# A minibinder against a SleB domain cell wall hydrolase

The target is a cell wall hydrolase SleB domain-containing protein from Caudoviricetes: MFVEAILWLSLNVHHESRGEPFECQVAVAEVTMRRVDSSYYPSTVKDVVLQPKQFSWTIGKENPADHSIITFTDALAALEGYSNYLSGNTITSTELHYARKEVDNYWTRKMHKTYACGNHQFYDNGGRP

The starting design is an 83-residue minibinder: MLEGESEEERRAEARVYEMYLMLIPEEVKRFAKDPSPENRRAIKVLRRLFEEVVREFKENFPDVDVDPAVREMEELIREFERR

The predicted pose of the binder on its target:
Amino acid sequence: MFVEAILWLSLNVHHESRGEPFECQVAVAEVTMRRVDSSYYPSTVKDVVLQPKQFSWTIGKENPADHSIITFTDALAALEGYSNYLSGNTITSTELHYARKEVDNYWTRKMHKTYACGNHQFYDNGGRP
Amino acid sequence: MLEGESEEERRAEARVYEMYLMLIPEEVKRFAKDPSPENRRAIKVLRRLFEEVVREFKENFPDVDVDPAVREMEELIREFERR
């Protein structure tokens, strides 16, 4: 089911990082794949992306798998993030979370700020979710 | 035809398969430049992904011509394996 994984990765990249620099798009894909690899999260890209309360773009959608929105850049960033993760040559390291830089809540205050790009701030929680 | 599937939706789906067929070989080329053990593992997975894209694309779009992309990938893999 690798095609399904890349499809859902491309969709998540599109919605989570449209308008951001390409490196941010790749980083979002890497975090998504890191969640899939983690025992704290579901084991498929689809289930990670559709995990309740994790990605707001999925809320209330009856058909979230809309192929027509996926751009060439989305697909490229998804494939790069996917292959970066497989090779271990990632631009992120241990991060499982990110938010826009202006977001201030309990977990953004608790976790460590690490990688940043465009309007995204990535966070590490000691390898924990 | 299935409910909710328009010609536009099928064209968009086909375009996504075409993008993957074009982009996966480029990723393989990137890793082949430095064939560390990690990069060799990535190439193997990307090869499997490419094969699944080809299979699914042909299943859903029987009239599509994937042979140019398949030949390009086969040549790329042969060159990599000679190293």
């Amino acid at each position: 089911m690798f095609v399904e994984a890349i499809l859902w990765l491309s969709l998540n990249v599109h919605h989570e990082s449209r308008g951001e620099p390409f490196e941010c798009q790749v980083a979002v894909a890497e975090v998504t794949m890191r969640r899939v690899d983690s025992s704290y999260y579901p084991s498929t890209v689809k289930d990670v992306v559709l995990q309740p309360k994790q990605f707001s773009w999925t809320i209330g959608k009856e058909n979230p798998a809309d192929h027509s929105i996926i751009t060439f850049t989305d697909a490229l960033a998804a494939l790069e993030g996917y292959s970066n993760y497989l090779s271990g040559n990632t631009i992120t390291s241990t991060e499982l979370h990110y938010a826009r830089k202006e977001v201030d809540n309990y977990w953004t205050r608790k976790m460590h700020k690490t990688y940043a790009c465009g309007n995204h701030q990535f966070y590490d929680n000691g390898g924990r979710p | 035809m299935l409910e909710g599937e328009s010609e536009e939706e099928r064209r968009a789906e086909a375009r996504v398969y075409e993008m993957y067929l074009m982009l996966i070989p480029e990723e393989v080329k990137r890793f082949a430049k430095d064939p560390s053990p990690e990069n060799r593992r990535a190439i193997k997975v990307l090869r499997r992904l490419f094969e699944e894209v080809v299979r699914e694309f042909k299943e859903n779009f029987p009239d599509v011509d994937v042979d140019p992309a398949v030949r390009e990938m086969e040549e790329l893999i042969r060159e990599f394996e000679r190293r």

The site combines the target's N-terminal stretch, M1 to S10, with the region from N63 to N89. Binder helix 1 runs from target H67 across the hydrophobic F72, A75, L76 and L79, while helix 2 reaches from target N89 to F2 and V3. All structures and outcomes here come from computed predictions, and none has been measured at the bench.

Replacements are always in the binder. Each step is compared with the baseline, the best design up to that point.

## The F72 patch and the helix 2 face

Step 1 is L23F's larger ring in helix 1 and an acid in helix 2: L23→F + N39→D. L23 rests on target F72, A75 and L76, and N39 hydrogen-bonds to target N89. The pair is expected to hurt badly. Both new residues keep those partners, but binder A12 loses target H67 and binder M22 loses F72. The ring may be too bulky to let helix 1 settle, though the added charge could also contribute.

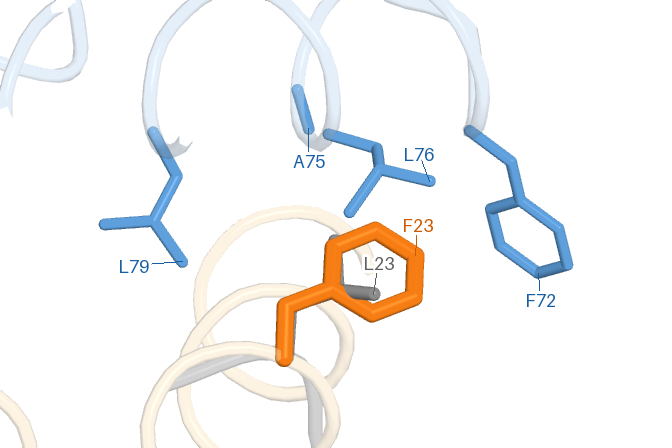
L23→F beside target F72, A75, L76 and L79, with the old side chain gray, the new one orange and target residues blue. The close-ups each come from a single predicted structure, whose polar contacts are dashed; the text follows the consensus of the predictions, so the two can differ.

Step 2, L23→K + V53→A, changes the same leucine and a helix 2 valine that touches target V3. This is expected to hurt severely. No reliable binding arrangement emerges, so there are no new contacts to read. A charged lysine on the hydrophobic patch is a plausible cause, with the shortened valine a possible second.

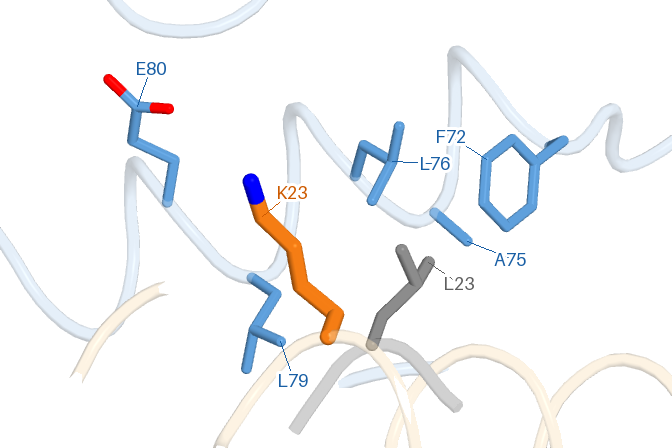
L23→K with target F72, A75, L76, L79 and E80.

Step 3 makes A42→F + R48→V in helix 2, where A42 grazes target S83 and S87 and R48 lies against target F2. The prediction is that it hurts a great deal. F42 reaches S87 and N89 and V48 still meets F2, but binder V45 and L46 lose target Y82 and S83, respectively. The large ring may prop the helix away from the surface.

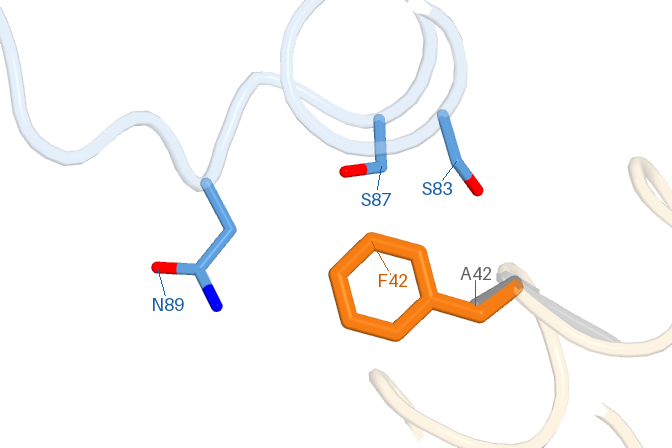
A42→F near target S83, S87 and N89, with the old binder laid onto the new pose.

In step 4, E52→F + E56→L replaces helix 2 glutamates that touch target F2 and V3, respectively. It is expected to hurt heavily. The binder docks differently, with F52 on target L79, Y82, S83 and L86, and L56 on F2. The added hydrophobic surface seems to encourage a competing arrangement.

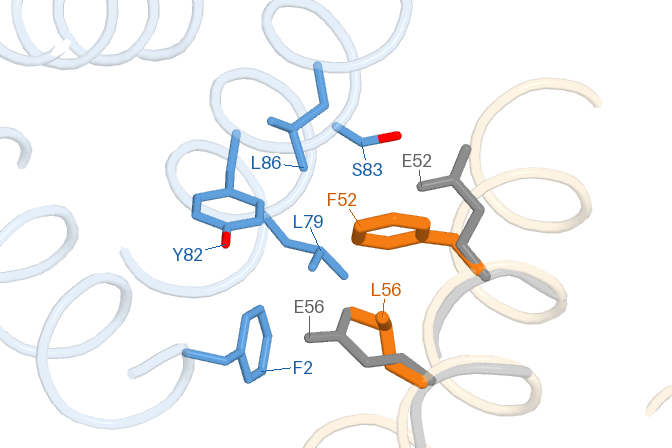
E52→F + E56→L with target F2, L79, Y82, S83 and L86, the old binder laid onto the new pose.

## The rim, from N89 and E80 to H67

Step 5 is N39→K + F57→I, both in helix 2. N39 has its hydrogen bond to target N89, while F57 has no lasting contact with the target. The pair is expected to help, and it becomes the baseline. K39 only brushes S87 and N89, and I57 stays out of contact. Binder A42 gains target L86, V45 gains F2, and E52 hydrogen-bonds to the backbone of V3, although V53 lets go of V3. Helix 2 may sit better, but neither replacement can be credited alone.

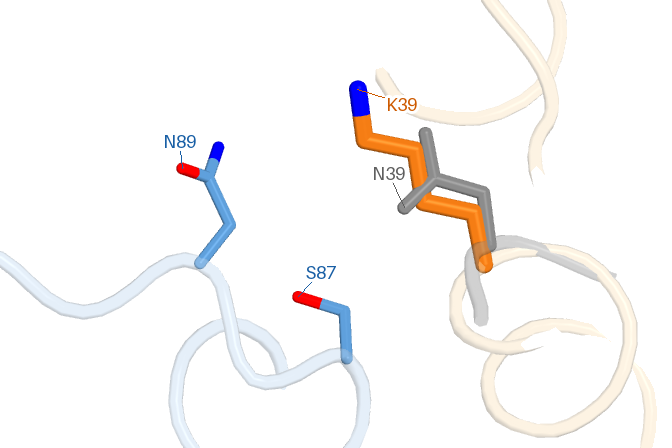
N39→K beside target S87 and N89.

Step 6 tries R30→K + E38→Q. R30 in helix 1 hydrogen-bonds to target N84, and E38 in helix 2 leans on target S87. Little change is expected, so the baseline stands. K30 forms a salt bridge with target E80 and Q38 stays on S87, apparently an even trade of polar interactions.

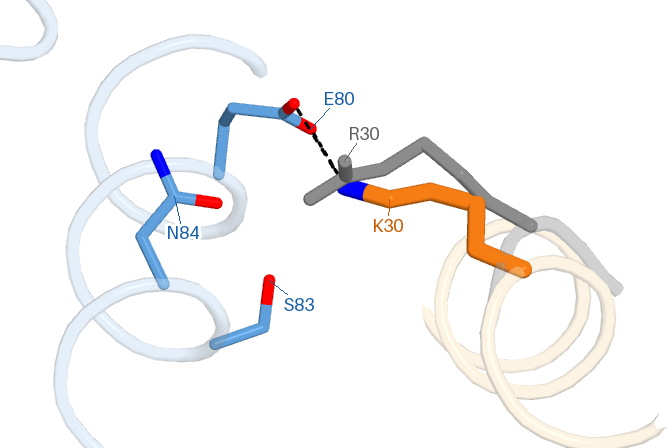
R30→K with target E80, S83 and N84.

Step 7, R30→M + K39→P, replaces the arginine bonded to target N84 and the lysine skimming S87 and N89. This is expected to hurt. Neither new residue holds a contact, and binder A42 loses target L86. The missing hydrogen bond may matter, or proline, which lacks a backbone NH, may disturb the start of helix 2.

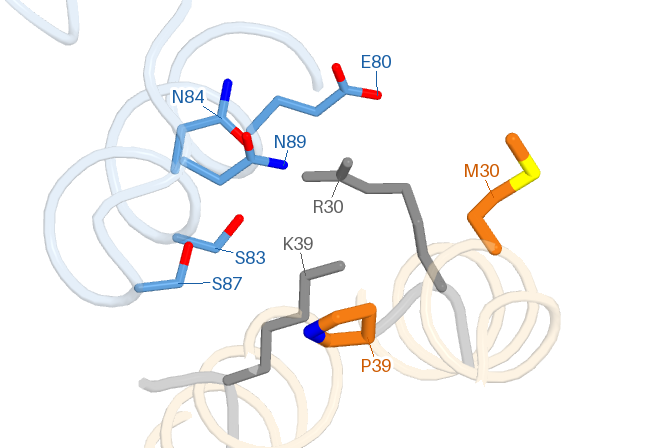
R30→M + K39→P with target E80, S83, N84, S87 and N89.

Step 8 brings E13→R + D63→G. E13 in helix 1 lies against target H67, and D63 is in a loop with no stable target contact. Together they are expected to help, and both are carried forward. R13 keeps H67, G63 remains unengaged, and binder E52 loses its packing on target V3. These contacts do not explain the gain, which might reflect reduced negative charge or a more relaxed loop.

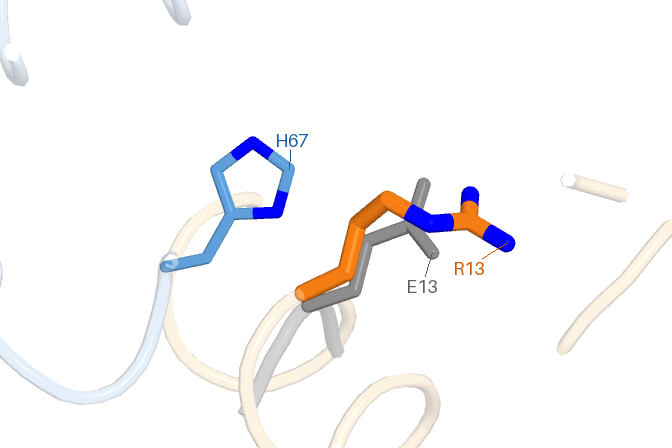
E13→R against target H67.

Step 9 is E27→L + D34→N. E27 in helix 1 touches target L79, E80 and S83, hydrogen-bonding to S83 but placing its charge close to that of E80. D34 is a loop residue without a steady partner. The replacements are expected to help and join the baseline.

L27 lies on L79 and E80, while N34 still has no partner. Binder R30 trades its bond to target N84 for a salt bridge with E80, M19 gains I70 and E38 gains G88, as F31 loosens from S83 and S87. Leucine plausibly removes a repulsion while covering the hydrophobic L79, although its effect is not separated from that of N34.

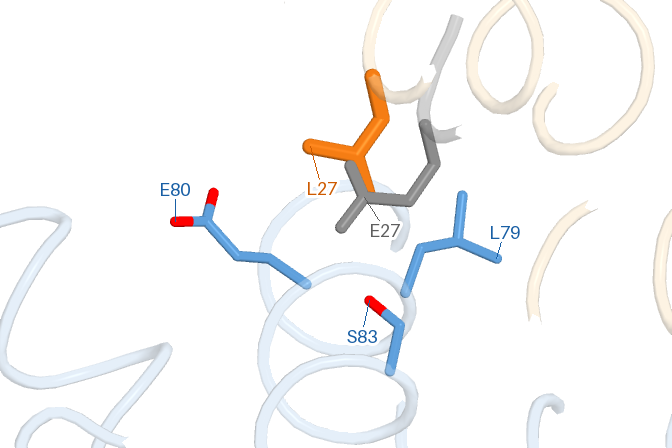
E27→L with target L79, E80 and S83.

## Contacts around the edge of the site

Step 10, E9→S + R48→M, replaces a helix 1 glutamate hydrogen-bonded to target N63 and the arginine on target F2. It is expected to make little difference and is not kept. S9 loses the bond, M48 stays on F2, and binder E52 gains a hydrogen bond to the backbone of target V3. Methionine's long chain can probably stand in for the nonpolar stem of arginine.

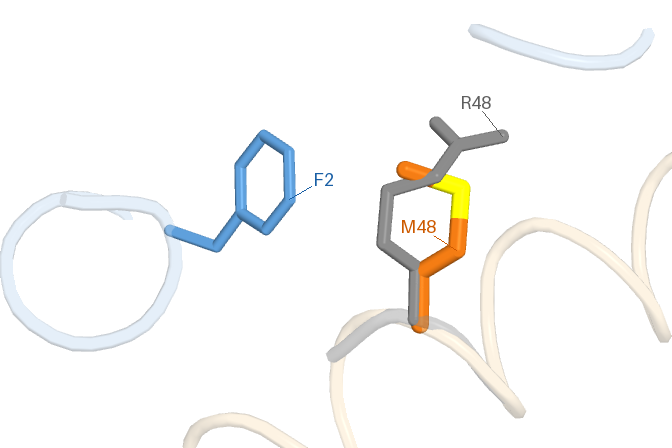
R48→M against target F2.

Step 11 makes A12→G + R30→E in helix 1. A12 sits on target H67 and S68, and R30 pairs with target E80. The predicted outcome is about level, leaving the baseline in place. G12 only grazes H67 and E30 has no steady partner, so neither the alanine's packing nor the salt bridge looks essential. In hindsight, proline becomes the likelier problem in step 7.

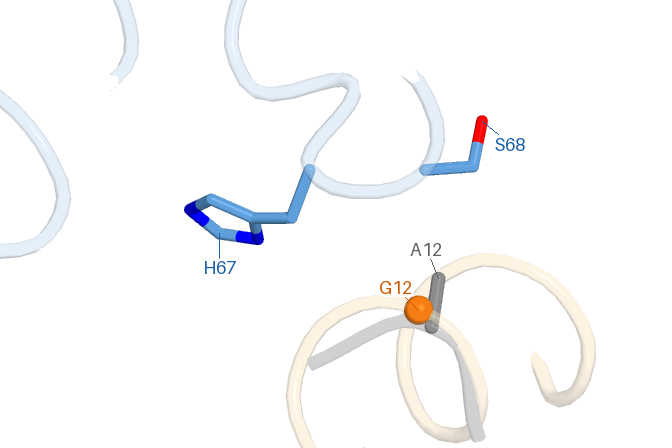
A12→G near target H67 and S68.

Step 12 is R41→Q + V53→E in helix 2. R41 touches target S87 and hydrogen-bonds to its backbone, while V53 now only brushes target V3. No real change is expected, and the pair is dropped. Q41 keeps the packing without the bond, and E53 remains marginal. Binder L49 loses V3 and E52 loses its bond to the F2 backbone, suggesting that these peripheral contacts are dispensable.

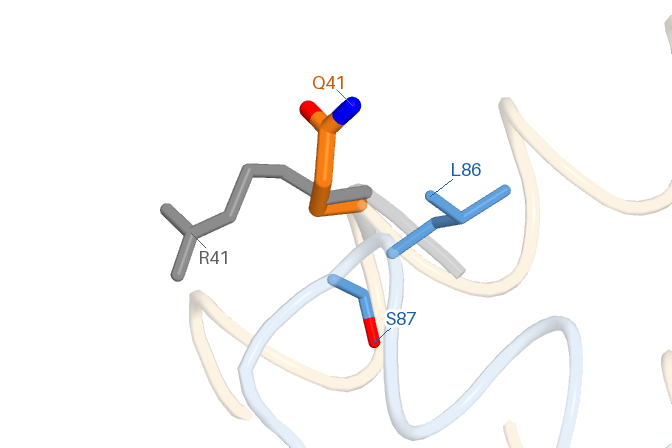
R41→Q beside target L86 and S87.

## Around L7 and I70

Step 13, Y17→W + A42→L, enlarges a helix 1 tyrosine on target V3 and L7 and the alanine now resting on target S83. It is expected to hurt sharply. W17 keeps the same partners and L42 spreads over S83, L86 and S87. However, binder Y20 loses its packing on L7 and its hydrogen bonds to the I6 and L7 backbone, bonding to the A75 backbone instead, while binder F31 gains S83. Either larger side chain could be shifting Y20, and the result echoes step 3, which also adds bulk at 42.

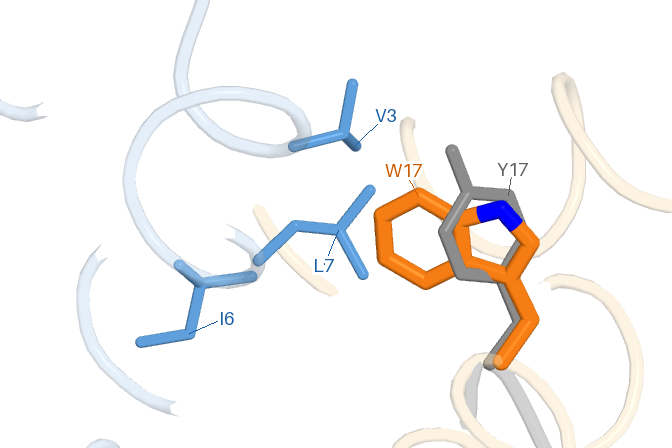
Y17→W with target V3, I6 and L7.

Step 14 introduces V16→K + R48→K. V16 in helix 1 nestles among target L7, H67 and I70, and R48 lies on target F2. The pair is expected to hurt greatly. The prediction finds no trustworthy placement for the binder. Burying a charge in the valine's largely hydrophobic niche is the more likely cause, since lysine at 48 preserves both charge and a long stem.

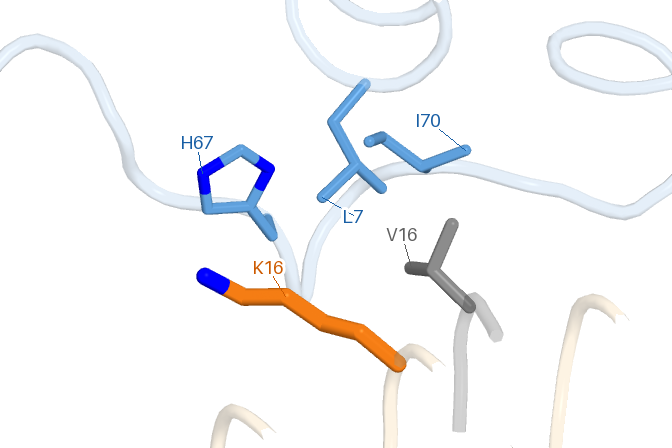
V16→K with target L7, H67 and I70.

Step 15 is M19→I + F31→A in helix 1. M19 spans target I70, T71, F72 and A75, whereas F31 lightly touches target E80, S83, N84 and N89. This step is expected to hurt. I19 retains only F72, and A31 is out of reach. Binder E38 moves from G88 and N89 onto S87, which R41 stops packing against, while R15 and E52 gain bonds to the target backbone. Branched isoleucine may fit poorly, or the missing ring may have supported the binder's own fold.

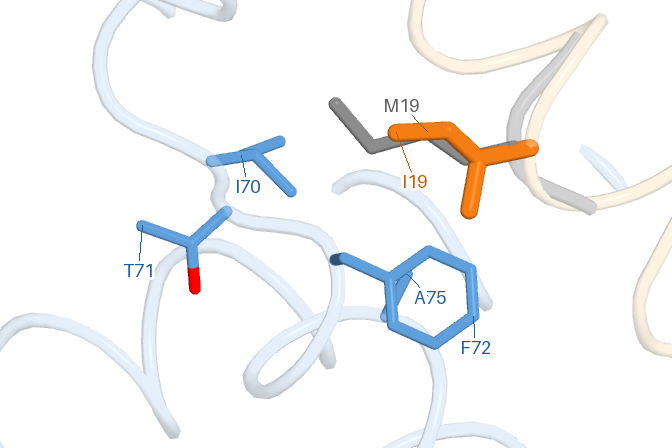
M19→I with target I70, T71, F72 and A75.

## The ends of helix 2 and the middle of helix 1

Step 16 tries E38→I + E56→K. E38 touches target G88 and N89 and makes a backbone hydrogen bond with S87, while E56 skims target V3. The expected effect is neutral, and the baseline stays. I38 keeps only N89, K56 still skims V3, and binder A42 loses S83. Both positions seem exposed enough to accept quite different chemistry.

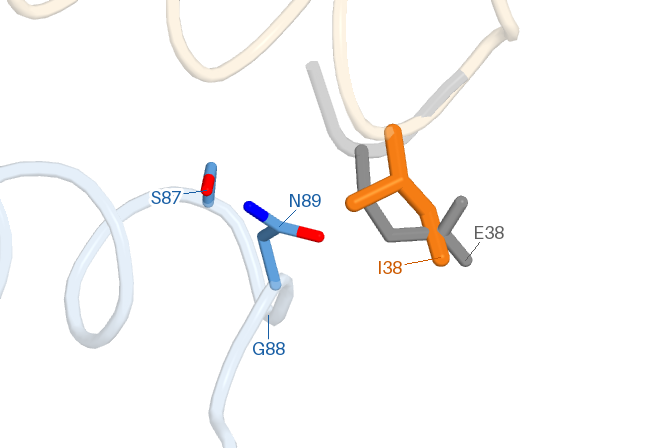
E38→I near target S87, G88 and N89.

Step 17, M19→Q + L49→I, replaces the methionine spanning target I70, T71, F72 and A75 and a helix 2 leucine on target F2, V3, I6 and Y82. It is expected neither to help nor to hurt, and is set aside. Q19 keeps only F72, and I49 keeps all but V3. Binder M22 loses F72, and E52 gains a bond to the V3 backbone. Since Q19 gives up the same partners as I19, their loss alone probably does not explain step 15.

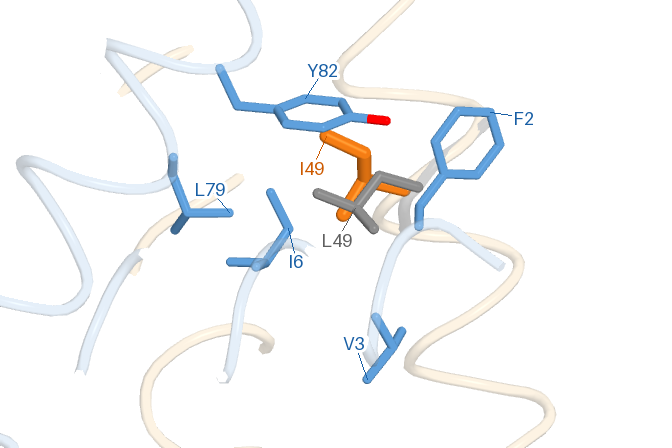
L49→I with target F2, V3, I6, L79 and Y82.

Step 18 is I24→M + E38→V. I24 in helix 1 contacts target L79, and E38 sits at the S87 to N89 edge. Again the prediction hardly moves, and the baseline is retained. M24 covers L79 and V38 touches G88 and N89, though binder L49 and E52 slip off V3 and E52 loses its bond to the F2 backbone. Another hydrophobic side chain appears sufficient at 24.

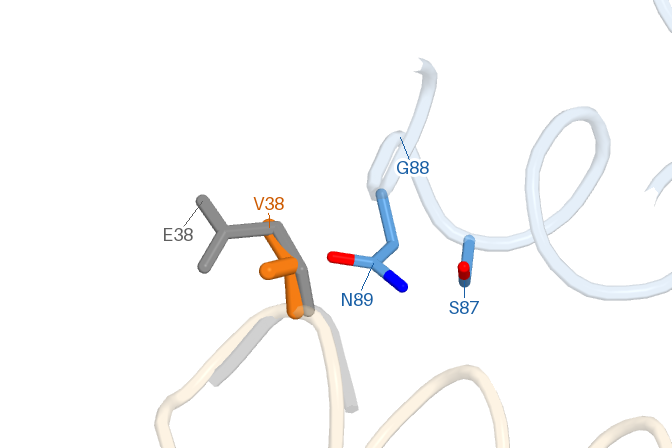
E38→V beside target S87, G88 and N89.

Step 19, M19→S + R48→V, shortens the methionine on target I70, T71, F72 and A75 and the arginine on target F2. It is expected to hurt considerably. S19 scarcely reaches F72, V48 has no steady contact, and binder L49 loses V3. Both positions may need length, since glutamine at 19 and methionine at 48 are tolerated, but the two effects cannot be separated here.

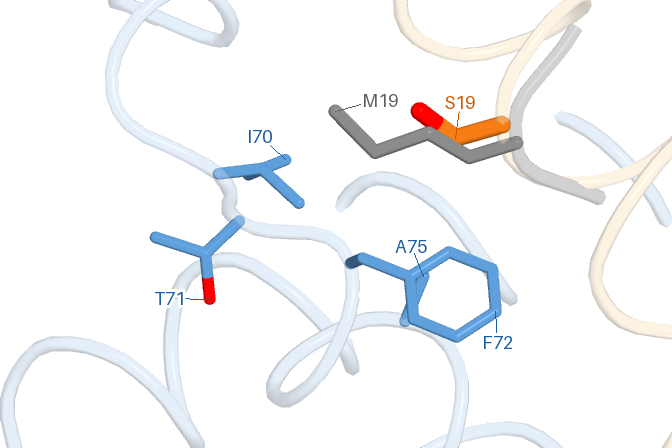
M19→S with target I70, T71, F72 and A75.

## The resulting interface

The best design is the baseline from step 9, carrying E13→R + E27→L + D34→N + N39→K + F57→I + D63→G: MLEGESEEERRARARVYEMYLMLIPELVKRFAKNPSPEKRRAIKVLRRLFEEVVREIKENFPGVDVDPAVREMEELIREFERR

Its interface is confidently modelled, and it is predicted to be far better than the start.

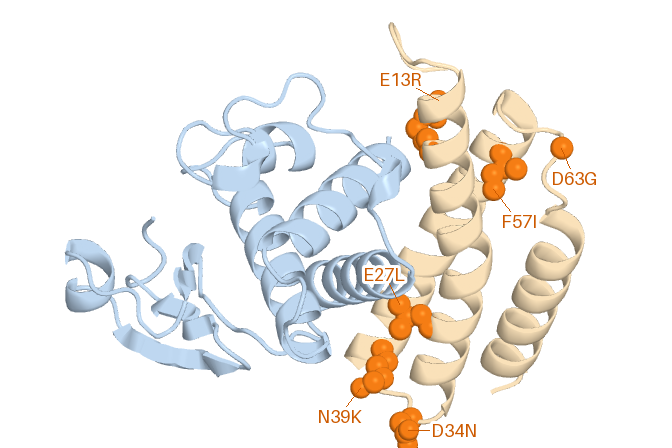
The final complex, with the target pale blue, the binder pale orange and side chains that differ from the start as orange spheres.

The predictions favor a closely fitted hydrophobic stripe on helix 1: valine at 16 against target L7 and I70, leucine at 23 on F72, A75 and L76, isoleucine or methionine at 24 on L79, and leucine at 27 beside L79 and E80. Position 19 seems to suit a long, unbranched side chain. Binder Y20, never replaced, combines packing with hydrogen bonds to target S10 and the I6 and L7 backbone, and looks worth preserving along with Y17.

On helix 2, they favor a small residue at 42, aliphatic residues at 45, 46 and 49 over target Y82, S83, L86 and F2, and arginine or methionine at 48. Positions 9, 12, 30, 38, 41 and 53 appear more forgiving. Each step expected to help includes a replacement without steady target contact, so the binder's own structure and charge may matter too.

The predictions argue against lysine at 16 or 23, an acid at 27 next to target E80, extra bulk at 17, 23 or 42, proline at 39, short side chains at 19 or 48, and hydrophobic residues at 52 and 56 together. Because every step changes two residues, these preferences remain inferences from pairs.